Substitutions in a minibinder against a phage tail assembly chaperone-like protein

The target is a phage tail assembly chaperone-like domain-containing protein.

Target sequence: MFASKSTRGFYDAEIHGVSLIPDDAIEISAEYHAELLAGESEGKIITWRDDGLPVLVDPPPPSDEVLAAVERAWRDQRLSETDGVVARHRDEQEEGSEATLAARQYSELQAYRRALRNWPESGEFPLIDHRPAAPPWLAEQTQ

Starting binder sequence: SRYSEEDLRRIMEEFARAMTGELSEPEVRRLFRELVRAAREDAEAGEYIRKEVLLMPSPLRRMYREVAQ

Co-folded model of the target and the binder:
Amino acid sequence: MFASKSTRGFYDAEIHGVSLIPDDAIEISAEYHAELLAGESEGKIITWRDDGLPVLVDPPPPSDEVLAAVERAWRDQRLSETDGVVARHRDEQEEGSEATLAARQYSELQAYRRALRNWPESGEFPLIDHRPAAPPWLAEQTQ
Amino acid sequence: SRYSEEDLRRIMEEFARAMTGELSEPEVRRLFRELVRAAREDAEAGEYIRKEVLLMPSPLRRMYREVAQ
Repeated sequence: MFASKSTRGFYDAEIHGVSLIPDDAIEISAEYHAELLAGESEGKIITWRDDGLPVLVDPPPPSDEVLAAVERAWRDQRLSETDGVVARHRDEQEEGSEATLAARQYSELQAYRRALRNWPESGEFPLIDHRPAAPPWLAEQTQ
Repeated sequence: SRYSEEDLRRIMEEFARAMTGELSEPEVRRLFRELVRAAREDAEAGEYIRKEVLLMPSPLRRMYREVAQ
């Protein structure tokens, strides 16, 4: 079978006919083609050398821009998840109802939300190990 | 099977057009939806289609898998 750098595709003379095989195509074994596909299914990337040979390489690590986007999305999701807890506390105070959160817990929640809003400007951004920590009790309120 | 040798040959011609970039992305997605339907309706055609997909460039193989979900 054949591999073509110009099309980034593979060709089998029995399937495609010789006239459909690009002029730049090089011959590879069916076993080599299967190796390329197996590596791709394992998360490797097929890249094309200057001589036209397709080879497997490890995927590049995420860019700083991708990491920053992931951390902004994480931060936005954490703020979104706690919006309801804040709204309930404010409704309870406005109604004079018994508060679900103690005053200290609400203060901790507001400090956490401030840390989240400021996360992108922190010196540790976008390092996942340095994310603002939620108050331990918060998991019981957002489940 | 529901698909003749002539039907499979026509499918081959559409694959060739997709591989050469003659089809736009919406046209390729429409083709792939038809191929997924054909593969579900006829096991023999499905085997042929799957072999063709393995020969495609990586972006087209990924697009086919996305459409097939």

Every structure and binding effect described here is computed, and none has been measured.

The first step is P57T. The binder's Pro57 sits in the loop between helices 3 and 4, resting against Arg8 and Gly9 on a target strand. The predicted effect on binding is a large impairment. The threonine variant cannot be placed reliably on the target, so there are no new contacts to inspect. Proline restricts the backbone, and a plausible reading is that its ring holds the loop in a shape that fits the strand. The starting design remains the current lead.

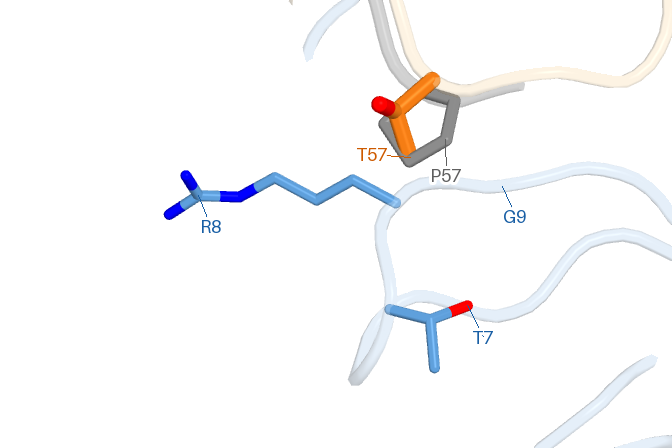
P57T beside target Thr7, Arg8 and Gly9, with the old side chain in gray, the new one in orange and target residues in blue. The close-ups each come from a single predicted structure, whose polar contacts are dashed; a bond that most other predictions lack is treated as absent in the text.

R61P changes an arginine in binder helix 4 that lies against target Leu37 and forms a salt bridge with Glu40. With R61P in place, the binder is predicted to bind far worse, and its position on the target becomes uncertain. Proline removes the positive charge and can also distort a helix, so either effect could be responsible.

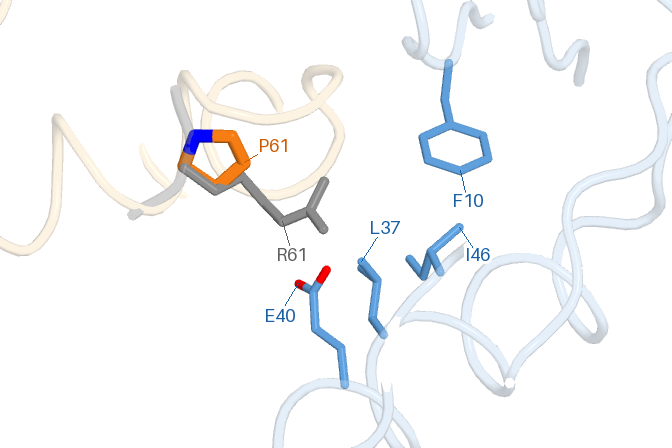
R61P with target Phe10, Leu37, Glu40 and Ile46.

S58D falls in the same binder helix, where Ser58 hydrogen bonds to target Glu40. If the binder carries S58D, it is expected to bind much less strongly. No dependable complex emerges, but the chemistry suggests a cause: a hydroxyl that can donate to Glu40 gives way to a carboxylate that should repel it.

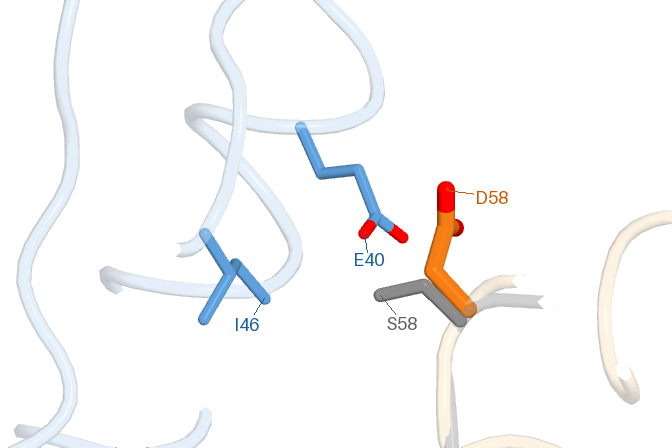
S58D with target Glu40 and Ile46.

L55D+S58Y pairs another replacement of that serine with a change in binder helix 3. There, Leu55 nestles against target Phe10 and His16, and its backbone hydrogen bonds to that of Phe10. The computed verdict is a severe loss of binding, with no well-defined arrangement of the two chains. Aspartate may be costly to bury and tyrosine may crowd Glu40, though this step cannot separate the two.

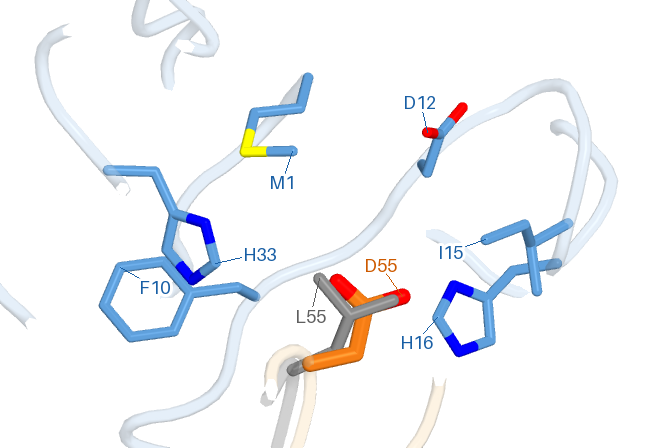
The L55D substitution with target Phe10, Asp12, Ile15, His16 and His33.

L55R alters only the leucine that meets target Phe10 and His16. With arginine here, modelled binding is far worse, and the binder finds no convincing seat. Arginine could in principle make the same backbone hydrogen bond, so the likelier trouble is a long, charged side chain in a place suited to a nonpolar one.

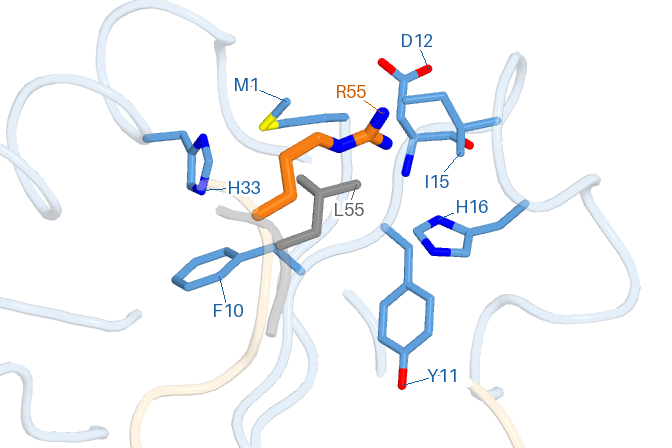
L55R among target Phe10, Tyr11, Asp12, Ile15, His16 and His33.

P57I returns to the binder's loop proline, over target Arg8 and Gly9. Edited this way, the binder is predicted to hold the target much less strongly, and its placement is again unresolved. Isoleucine is nonpolar and fares poorly just as threonine does, which suggests that proline's shape matters more than hydrophobicity alone.

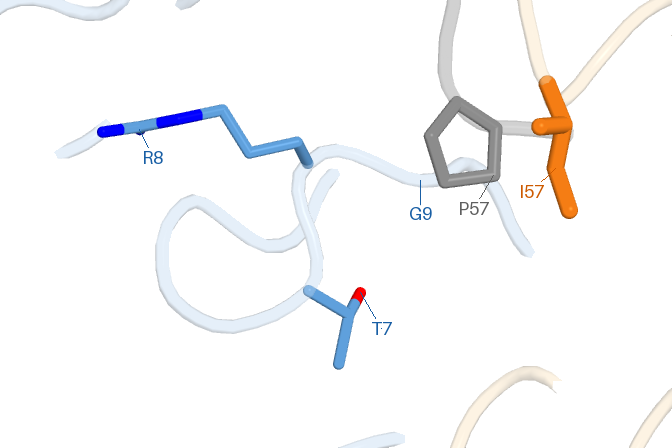
P57I beside target Thr7, Arg8 and Gly9.

L54V+L55F changes neighbouring leucines in binder helix 3. Leu54 touches target Leu37 and makes a backbone hydrogen bond to His33, while Leu55 meets Phe10 and His16. The prediction for the pair is a large impairment, without a trustworthy bound structure. Keeping both residues hydrophobic is apparently not enough. Valine is shorter and less comfortable in a helix, and phenylalanine is bulkier, but neither can be singled out. The starting design is still the current lead.

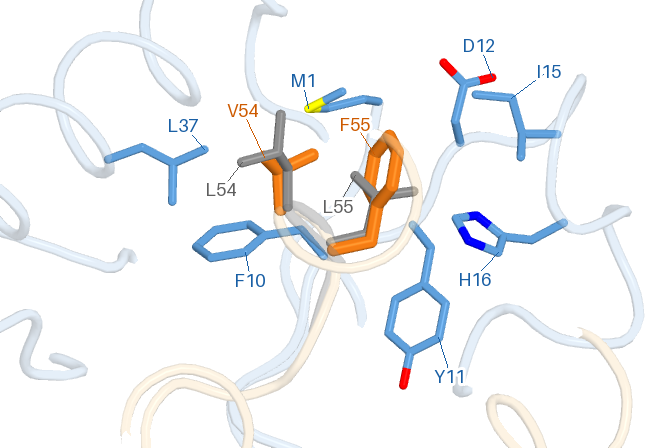
L54V+L55F with target Phe10, Tyr11, Ile15, His16 and Leu37.

I49V+E52L lies earlier in helix 3. The binder's Ile49 has no persistent contact with the target, and Glu52 hydrogen bonds to target His16. With both substitutions in place, the binder is predicted to bind better, and this becomes the current lead. Val49 likewise makes no lasting contact, while Leu52 only grazes Ile15 and His16. Elsewhere, binder Leu55 gains contact with Ile15, and Arg61 loses its packing against Leu37. A nonpolar residue beside Ile15 may be worth more than the lost hydrogen bond, although the valine could also contribute.

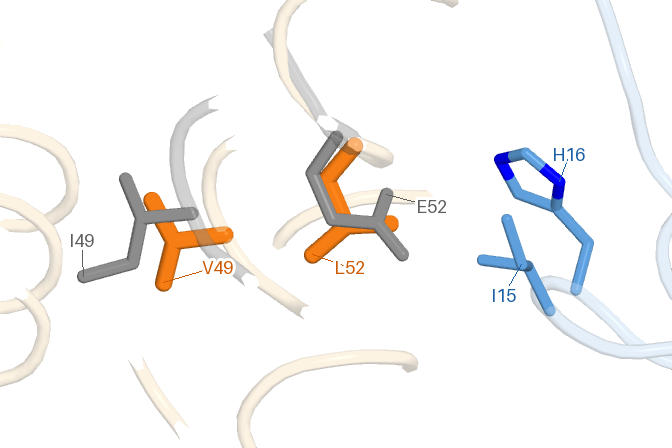
I49V+E52L with target Ile15 and His16.

L55Y+S58E replaces the binder leucine now lying against target Phe10, Ile15 and His16, along with the serine bonded to Glu40. If the current lead takes these substitutions, it is expected to bind much less strongly. The binding geometry is too uncertain to read. Glutamate probably repels Glu40, as proposed for aspartate, and tyrosine may not fit the leucine's space; their shares of the loss are unknown.

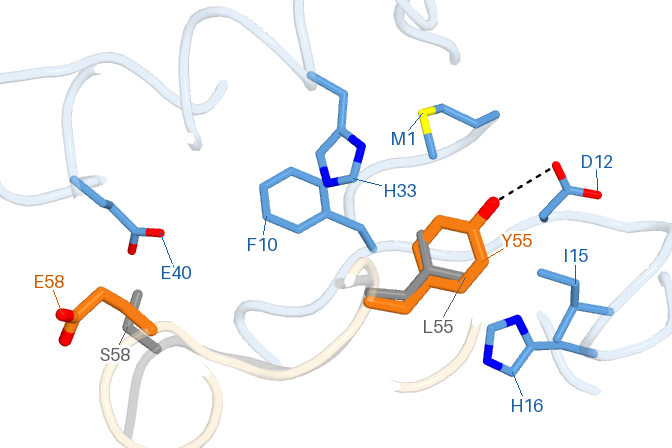
L55Y+S58E with target Phe10, Ile15, His16, His33 and Glu40.

A43E changes an alanine in binder helix 3 that has no regular partner on the target. In the prediction it is a wash, and it is not carried forward. Glu43 finds no partner either, so the added charge is presumably tolerated because it sits away from the interface.

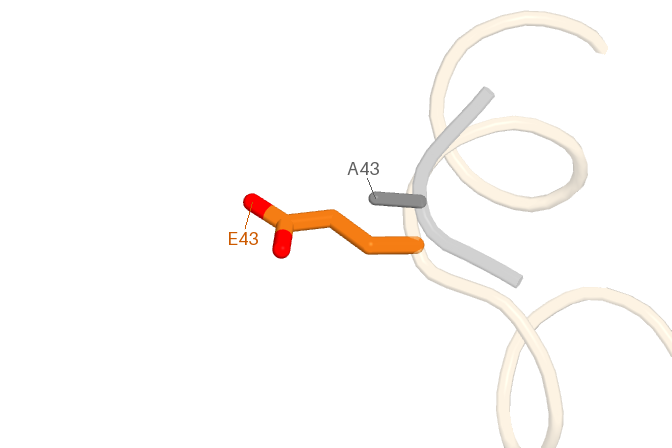
A43E on the binder, with no target residue near enough to draw.

M12R moves to binder helix 1, where Met12 leans on target His16. With arginine in place, modelled binding is about the same, and the current lead keeps its methionine. Arg12 also leans on His16, perhaps because its aliphatic stem can stand in for methionine while the charged tip stays in water.

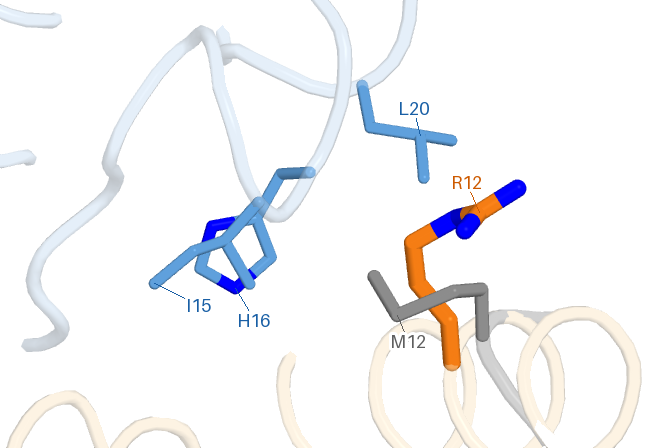
M12R with target Ile15, His16 and Leu20.

L55Q puts a similarly sized residue in place of the binder leucine that touches target Phe10, Ile15 and His16. Given this substitution, the binder is predicted to bind far more weakly, and no reliable complex is obtained. Glutamine is polar but neutral, so charge alone is unlikely to explain the earlier arginine result. Both point to a need for nonpolar packing here.

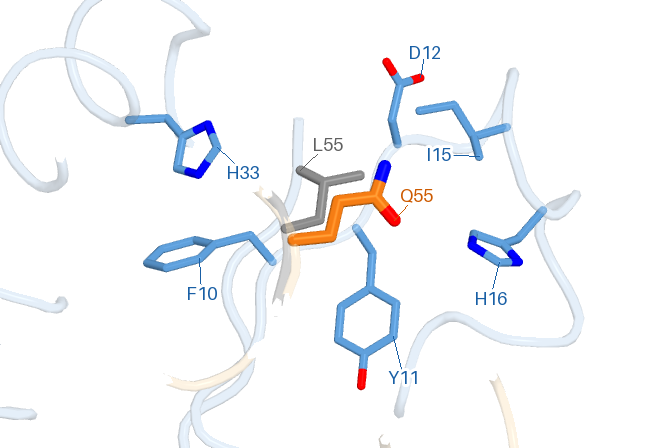
L55Q among target Phe10, Tyr11, Asp12, Ile15, His16 and His33.

Y48M replaces a tyrosine in binder helix 3 that only brushes target Ile15. The computed effect on binding is an improvement, and Y48M joins I49V+E52L in the current lead. Met48 touches Ile15 just as lightly, and binder Leu55 loses its contact with that residue. The contacts do not explain the gain.

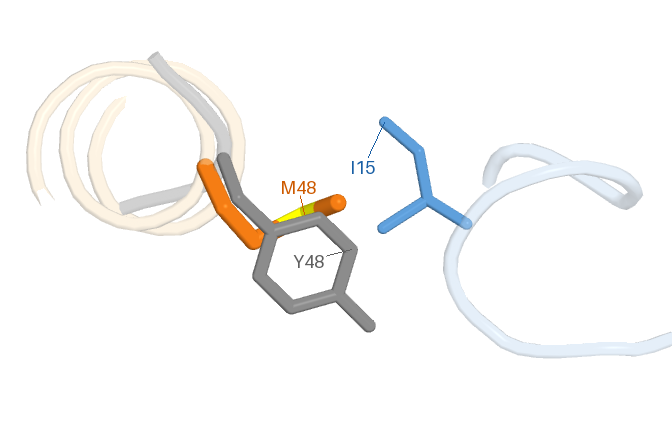
Y48M beside target Ile15.

L54Y enlarges the binder residue that rests on target Leu37 and hydrogen bonds through its backbone to His33. With tyrosine there, the binder is predicted to bind worse, so leucine stays. Tyr54 keeps both interactions, but binder Phe15 comes away from target His16, and binder Leu52 from target Ile15. The larger ring may shift the binder enough to loosen that neighbouring patch.

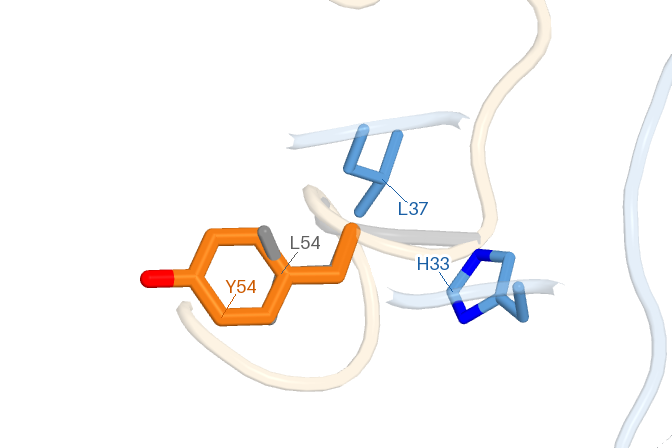
L54Y with target His33 and Leu37.

L35S is in binder helix 2, where Leu35 makes no sustained contact with the target. If the binder is edited by L35S, it is expected to bind more strongly, and this variant becomes the current lead. Ser35 is also off the interface, yet the contacts of helix 1 change. Binder Met12 picks up target Leu20, and Met19 trades target Gly9 for His16, while binder Phe15 and Ala16 lose target His16 and Leu20, respectively. A small repacking of the binder's helices could be behind the gain, but the link is indirect.

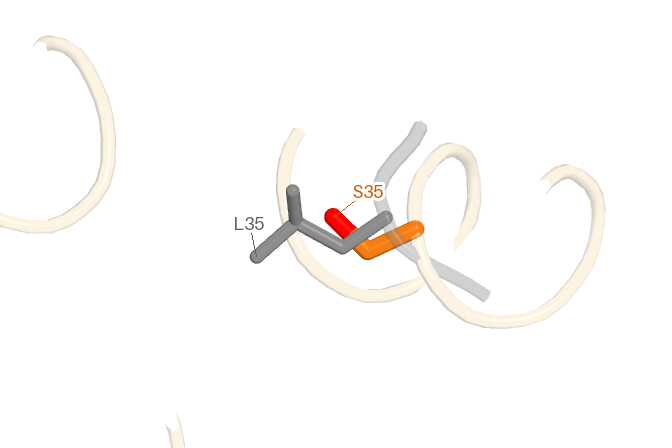
L35S on the binder, with no target residue close enough to show.

M56L changes a residue in the binder's loop that just reaches target Phe10. The predicted result is essentially no change in binding, and Met56 is retained. Leu56 makes the same glancing contact, which suggests that either nonpolar side chain will serve at this edge of the interface.

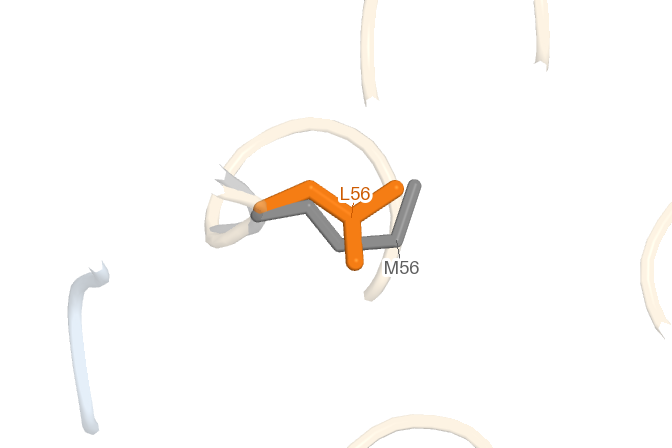
M56L on the binder, with no target residue within drawing range.

P57W puts a large aromatic residue in place of the binder proline that covers target Arg8 and Gly9. With tryptophan in the loop, modelled binding is worse, and the current lead stands. Trp57 still meets Arg8 but no longer Gly9, and binder Met19 and Leu55 both lose contact with target His16. As with threonine and isoleucine, the loop probably misses the compact, constrained shape of proline.

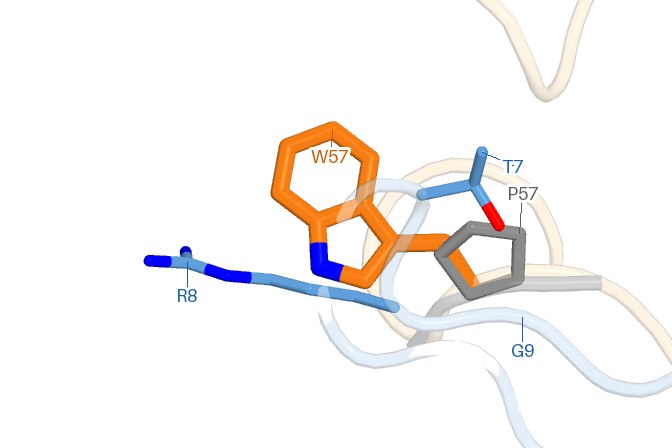
P57W beside target Thr7, Arg8 and Gly9.

M12L+R61Y changes binder helices 1 and 4 together. In the current lead, Met12 touches target Ile15, His16 and Leu20, while Arg61 lies against Leu37 again and pairs with Glu40. Should the binder take both, it is predicted to bind much less strongly, and it cannot be positioned with any certainty. Loss of the salt bridge would fit both this result and R61P, but Leu12 is not tested alone and may share the blame.

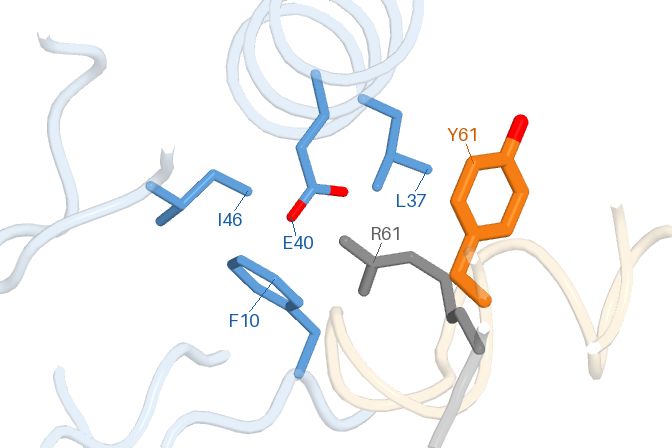
The R61Y substitution with target Phe10, Leu37, Glu40 and Ile46.

The best design overall carries L35S+Y48M+I49V+E52L. It is predicted to bind far better than the starting design, and its interface is modelled with confidence.

Final binder sequence: SRYSEEDLRRIMEEFARAMTGELSEPEVRRLFRESVRAAREDAEAGEMVRKLVLLMPSPLRRMYREVAQ

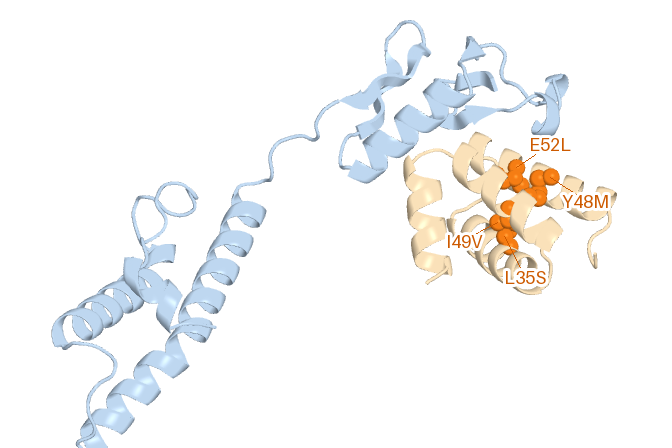
The whole final complex, with the target in pale blue, the binder in pale orange and the side chains that differ from the start as orange spheres.

Against this target, the predictions favor a closely fitted segment running from the end of binder helix 3 into helix 4. They favor leucine at 54, against target Leu37, and at 55, against Phe10 and His16, with backbone hydrogen bonds to His33 and Phe10, respectively. They favor proline at 57, over Arg8 and Gly9. Target Glu40 is best served by a small hydrogen bond donor, Ser58, and a positive partner, Arg61. The interface is completed by long, flexible binder side chains with nonpolar surface to offer: Met12 on target Ile15, His16 and Leu20, Met19 on Tyr11 and His16, and Lys51 on Ile15. Arginine is also tolerated at 12.

The predictions disfavor polar or charged residues at 55, an acid at 58, tyrosine at 54, and every tested replacement of Pro57. Variants lacking Arg61 also fare badly, as do those with an aromatic residue at 55, though the latter are seen only in pairs. The computed gains come from the rim and the body of the binder, with methionine at 48, valine at 49 together with leucine at 52, and serine at 35, all while the central interface residues are left as they are.